Substitutions in an antibody Fv directed at a bacterial glutaredoxin

The target, a bacterial glutaredoxin, had this sequence: MVTIYTKDYCPYCVQAKNLFTSLGVEFTEVDVTNNPDILMEIVEKTRMRTVPQIFIGDTFLGGYTDVAALHAEGKLLPMLEAK

The starting Fv had these heavy-chain and light-chain sequences: VH: QVQLQQSGADLVRPGASVKLSCTASGFNIRVQGMHWVKQRPEQGLEWIGRIDTLIDQIKYAPKFQDKATLTADTSSNTAYLQLSSLTSEDTAVYYCGRESAKTSWGQGTTLTVSS VL: DIVMTQSQKLMSTSVGDRVSITCKASQIVGNFLAWYQQKPGQSPKPLIYLASNRHTGVPDRFTGSGSGTDFTLTINNVQSDDLADYFCLQIDTLPRTFGAGTKLELK

The Fv sat over the target's helical residues S22 and L23 and its C-terminal stretch from H71 to A82, where the loop residue G74 links two helical segments. Numbering runs sequentially along each chain, without an antibody scheme. Nothing here rests on measurement; every structure and effect is predicted. Each trial was compared with the reference, meaning the best design up to that point.

The first trial was light-chain D92->L in CDR-L3, where the aspartate formed a salt bridge with target K75. Following this substitution, the Fv was predicted to bind much more weakly. It could no longer be placed reliably on the target, probably because leucine offered the lysine no counter-charge.

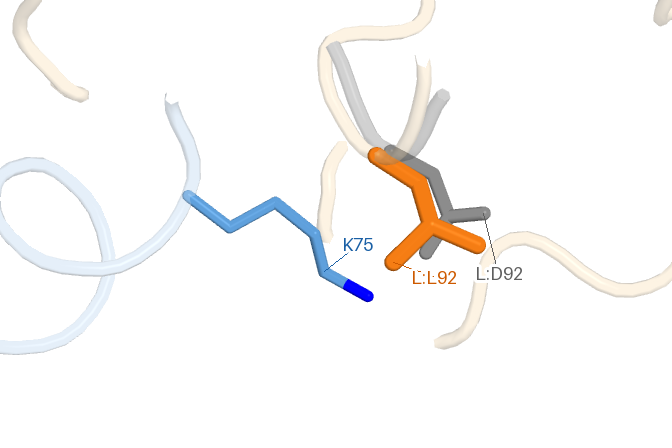
Light-chain D92->L near target K75, with the variant laid onto the earlier pose, the old side chain gray, the new one orange and target residues blue. Each close-up shows one of several predicted models, with close polar atoms joined by dashes; the text counts only contacts that most of the models share.

Heavy-chain E99->S shortened a CDR-H3 residue that lay against target G74. The thing to know about this substitution is that it greatly weakened the modelled interaction. No dependable pose emerged. Serine may have been too short to fill the space over the glycine, though the lost charge could also have mattered.

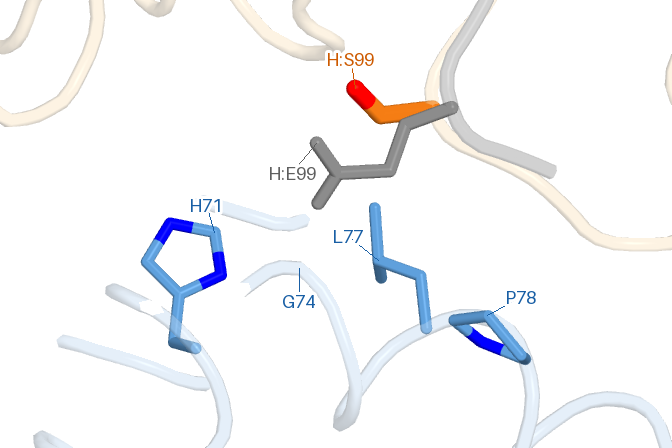
Heavy-chain E99->S with target H71, G74, L77 and P78.

Heavy-chain K59->H altered a CDR-H2 lysine that had no lasting contact with the target. It was likely a setback for binding, and the pose became uncertain. The contacts did not explain this, although a positive charge near target E73 might have helped from a distance.

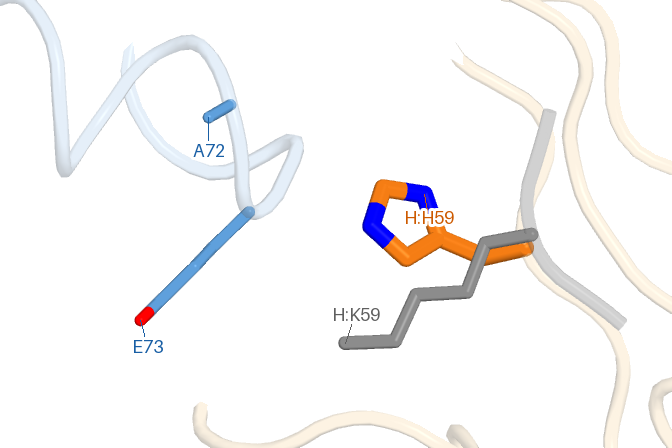
Heavy-chain K59->H with target A72 and E73.

Light-chain R96->Y replaced the CDR-L3 arginine that hydrogen-bonded to the backbone of target G74. With this change, computed binding was weaker. The tyrosine only grazed G74, and light-chain L94 lost its backbone bond to target E73. New contacts, including a bond from heavy-chain K59 to the target A72 backbone, did not compensate. Arginine's flexible hydrogen-bond donors probably suited an exposed carbonyl better than a rigid ring did.

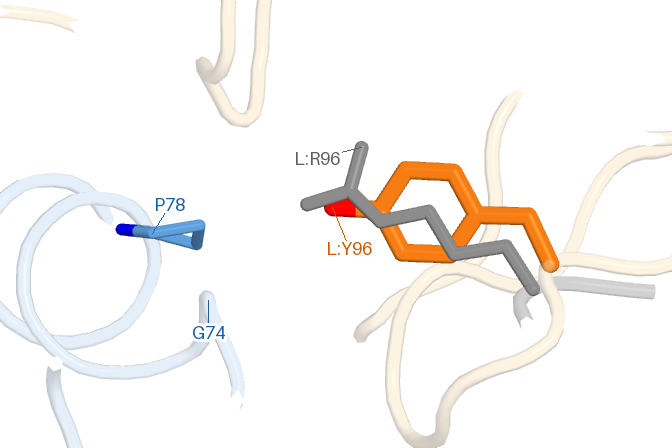
Light-chain R96->Y with target G74 and P78.

Heavy-chain I55->F put a ring in CDR-H2 where isoleucine had rested on target H71 and A72. The predicted interaction was left essentially alone. Phenylalanine kept H71 and exchanged A72 for target L19, while heavy-chain Q57 lost its bond to the A72 backbone. Gains and losses apparently cancelled.

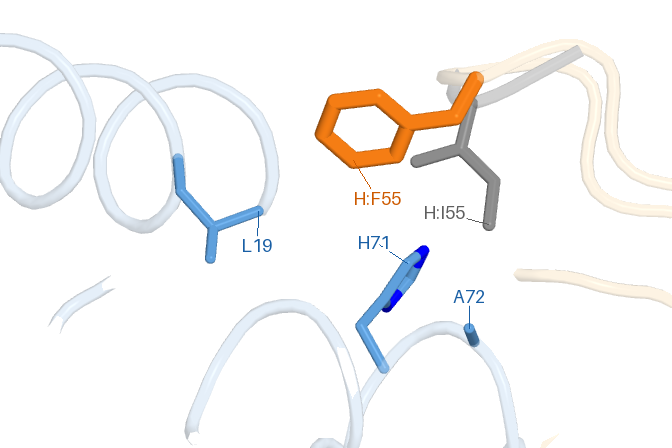
Heavy-chain I55->F with target L19, H71 and A72.

Heavy-chain D52->N, also in CDR-H2, neutralized an aspartate that hydrogen-bonded to target H71. In the prediction, this was a wash. Asparagine made only glancing contact with the histidine, which suggested that the bond had contributed little.

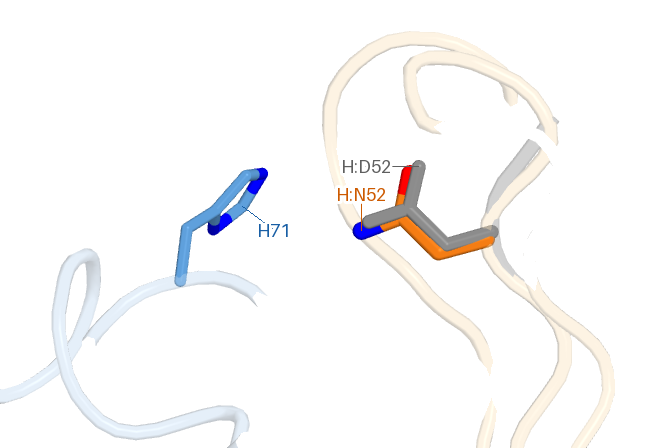
Heavy-chain D52->N with target H71.

Light-chain T93->P changed a CDR-L3 threonine that just brushed target E73. After this substitution, the Fv was expected to bind far more weakly, and its placement was unreliable. So slight a contact could hardly account for that. Proline restricts the backbone and removes its amide hydrogen, so it may have distorted the loop carrying light-chain D92 and R96.

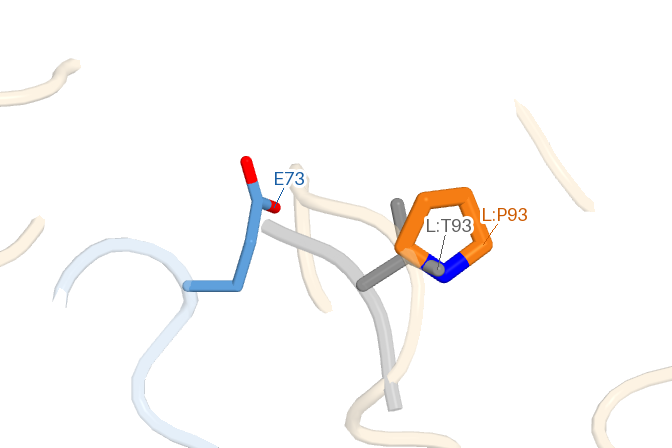
Light-chain T93->P with target E73.

The next trial paired light-chain N53->D in CDR-L2 with light-chain T93->D. The original residues had lightly touched target K83 and E73, respectively. Together, the substitutions weakened the predicted interaction. Light-chain D53 skimmed target A82, D93 made no sustained contact, and neighboring L94 lost its backbone bond to target E73. Repulsion between the new D93 and that glutamate was plausible, but neither substitution was tried alone.

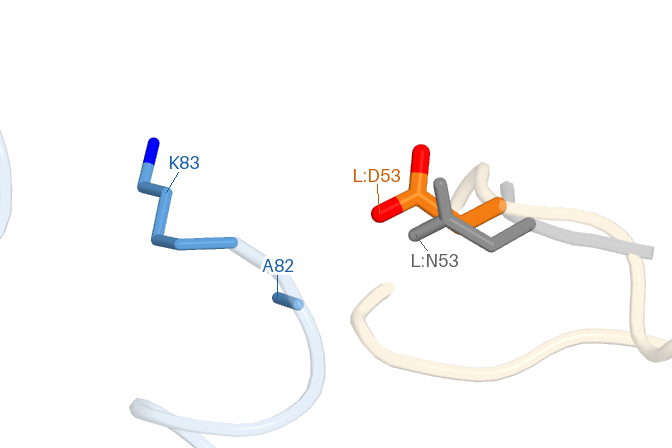
Light-chain N53->D with target A82 and K83.

Light-chain R96->S put a small polar residue in place of the arginine bonded to the target G74 backbone. This was likely a step back for binding. Serine had no regular contact with the target. Since tyrosine had also lost the bond and fared worse, the position seemed to need arginine's combination of reach and hydrogen bonding, and perhaps its charge.

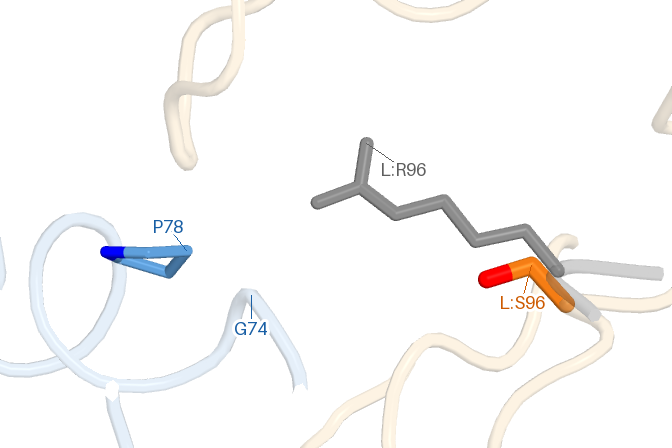
Light-chain R96->S with target G74 and P78.

Light-chain Y49->R changed a framework tyrosine that leaned on target E81. Following it, the modelled Fv bound more strongly, and this design became the reference. The arginine hydrogen-bonded to the backbone of target P78 and L80. Heavy-chain R50 gained packing on target G74 and heavy-chain E99 on P78, while CDR-H3 gave up its contacts with target E81. Carbonyls at the end of a helix often lack partners, and a positive donor probably suited them well.

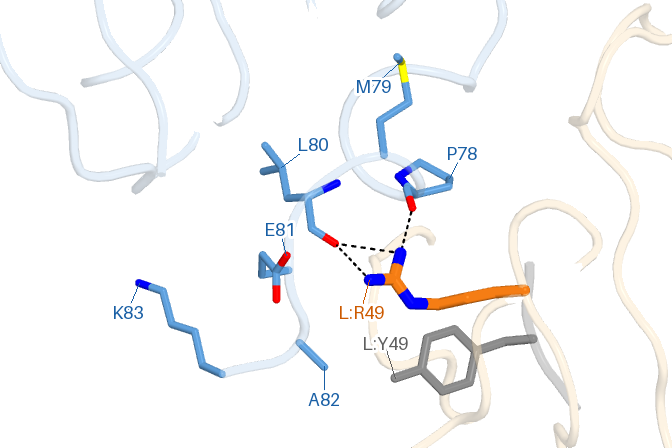
Light-chain Y49->R with target P78, M79, L80, E81, A82 and K83.

Heavy-chain S100->D was then combined with light-chain R49->K. The CDR-H3 serine had grazed target L77 and P78, and the arginine had bonded to the P78 and L80 backbone. The pair strengthened the computed interaction, and both were carried forward. Heavy-chain D100 settled against target L77, and light-chain K49 kept the L80 bond, although heavy-chain Q32 lost touch with target L77 and light-chain L94 with target E73. Lysine seemed able to serve the same helix end, but the gain could not be assigned to either substitution.

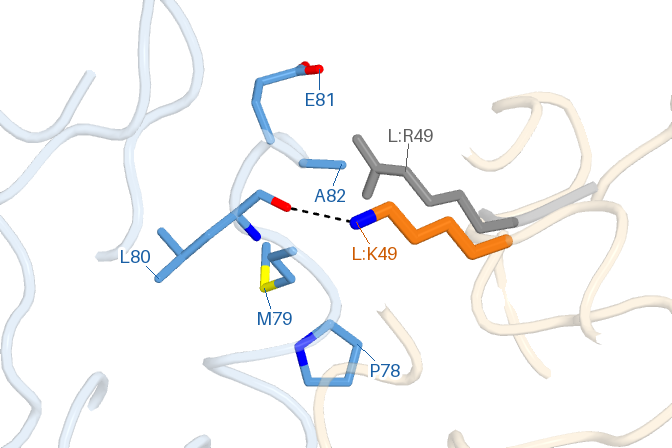
Light-chain R49->K with target P78, M79, L80, E81 and A82.

Light-chain F32->E introduced an acid in CDR-L1 where the ring had covered target K75 and M79. It was predicted to be a major setback, leaving no trustworthy pose. Glutamate might in principle have paired with the lysine, but the methionine and the lysine's aliphatic stem apparently needed a broad nonpolar face.

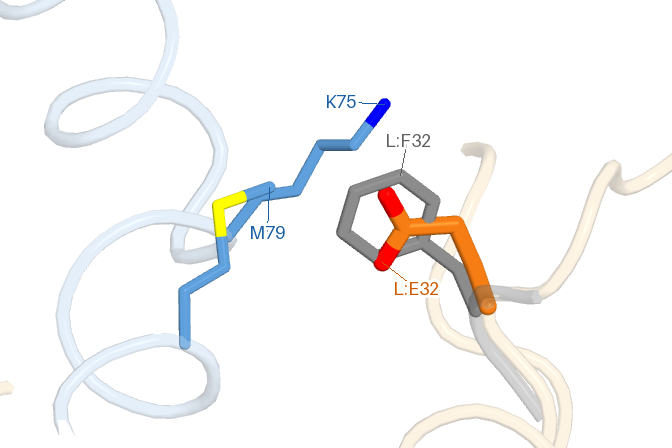
Light-chain F32->E with target K75 and M79.

Another trial joined heavy-chain V31->A with light-chain F32->Y. The valine, in CDR-H1, had touched target L23, and the phenylalanine target K75 and M79. With both changes, expected binding was about as strong as before, and the reference stood. Alanine and tyrosine each preserved those contacts. That fitted a need for a ring at light-chain 32, though offsetting effects could not be excluded.

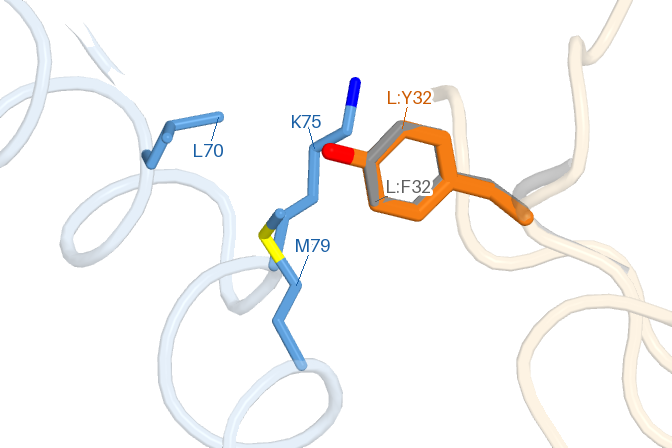
Light-chain F32->Y with target L70, K75 and M79.

Heavy-chain V31->T gave the residue beside target L23 a hydroxyl in place of a methyl. This strengthened the predicted interaction and produced a new reference. Threonine still lay against L23 with no new hydrogen bond, so the contacts did not explain the gain. It may have kept valine's shape while better tolerating nearby water.

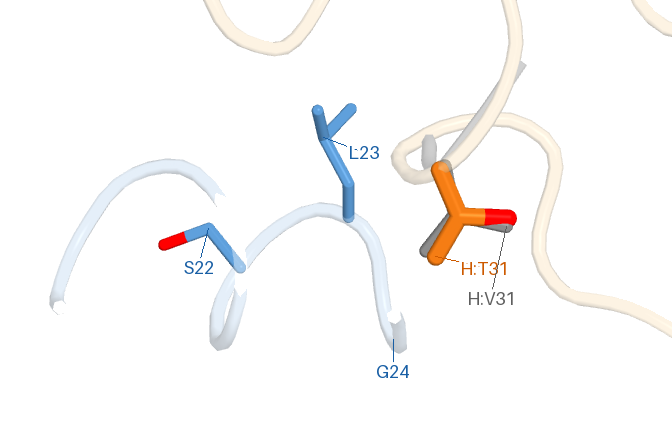
Heavy-chain V31->T with target S22, L23 and G24.

Heavy-chain D100->L placed a hydrophobic side chain where aspartate met target L77. The modelling made it a large setback, and the reference was kept. Leucine touched target L77 and E81, and the backbone of heavy-chain A101 and K102 bonded to E81. Light-chain K49, however, switched from the target L80 backbone to that of E81, and light-chain L50 left target M79. Unlike the smaller, polar serine and aspartate, leucine may have shifted the target's tail away from a better light-chain fit.

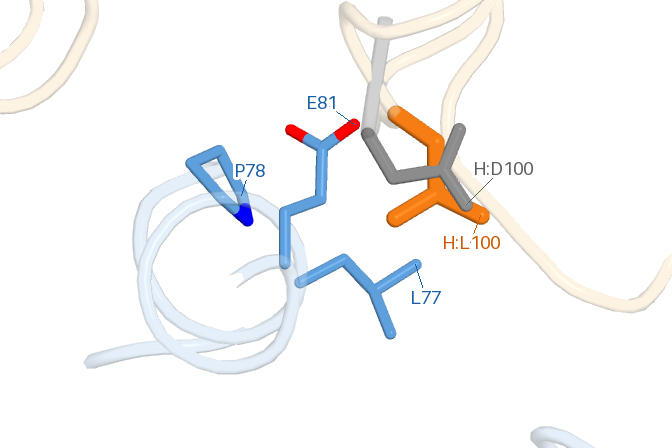
Heavy-chain D100->L with target L77, P78 and E81.

The best design overall carried heavy-chain V31->T and S100->D and light-chain Y49->K, reached by way of arginine. It had a confidently modelled interface and was predicted to bind far better than the starting Fv.

Its sequences were: VH: QVQLQQSGADLVRPGASVKLSCTASGFNIRTQGMHWVKQRPEQGLEWIGRIDTLIDQIKYAPKFQDKATLTADTSSNTAYLQLSSLTSEDTAVYYCGREDAKTSWGQGTTLTVSS VL: DIVMTQSQKLMSTSVGDRVSITCKASQIVGNFLAWYQQKPGQSPKPLIKLASNRHTGVPDRFTGSGSGTDFTLTINNVQSDDLADYFCLQIDTLPRTFGAGTKLELK

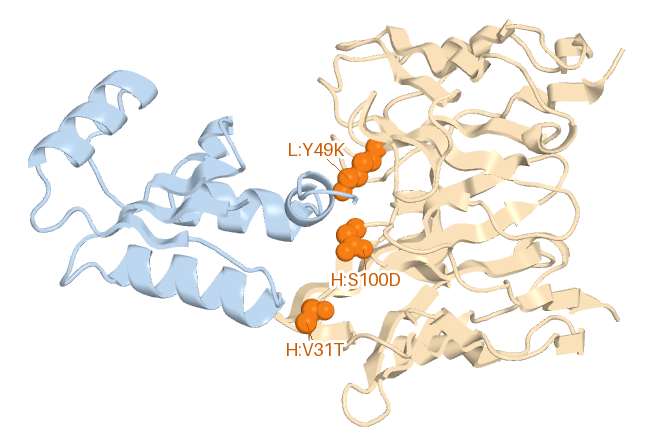
The whole final complex, with the target pale blue, the Fv pale orange and side chains that differ from the start shown as orange spheres.

For this target, the predictions favored long, positive donors aimed at exposed backbone: light-chain R96 for target G74, and lysine or arginine at light-chain 49 for target P78 and L80. Target K75 was best served by the acid of light-chain D92, with an aromatic ring at light-chain 32 covering both it and target M79. They also favored heavy-chain E99 across target G74, L77 and P78, a small polar residue at heavy-chain 100, threonine at heavy-chain 31 beside target L23, and keeping heavy-chain K59. Heavy-chain 52 and 55, around target H71, allowed some latitude.

The predictions argued against removing those charged anchors, and against proline at light-chain 93, glutamate at light-chain 32, leucine at heavy-chain 100 and the paired aspartates at light-chain 53 and 93. Contacts with target E81 looked dispensable, since they were lost in a design that improved and regained in one that fell far behind.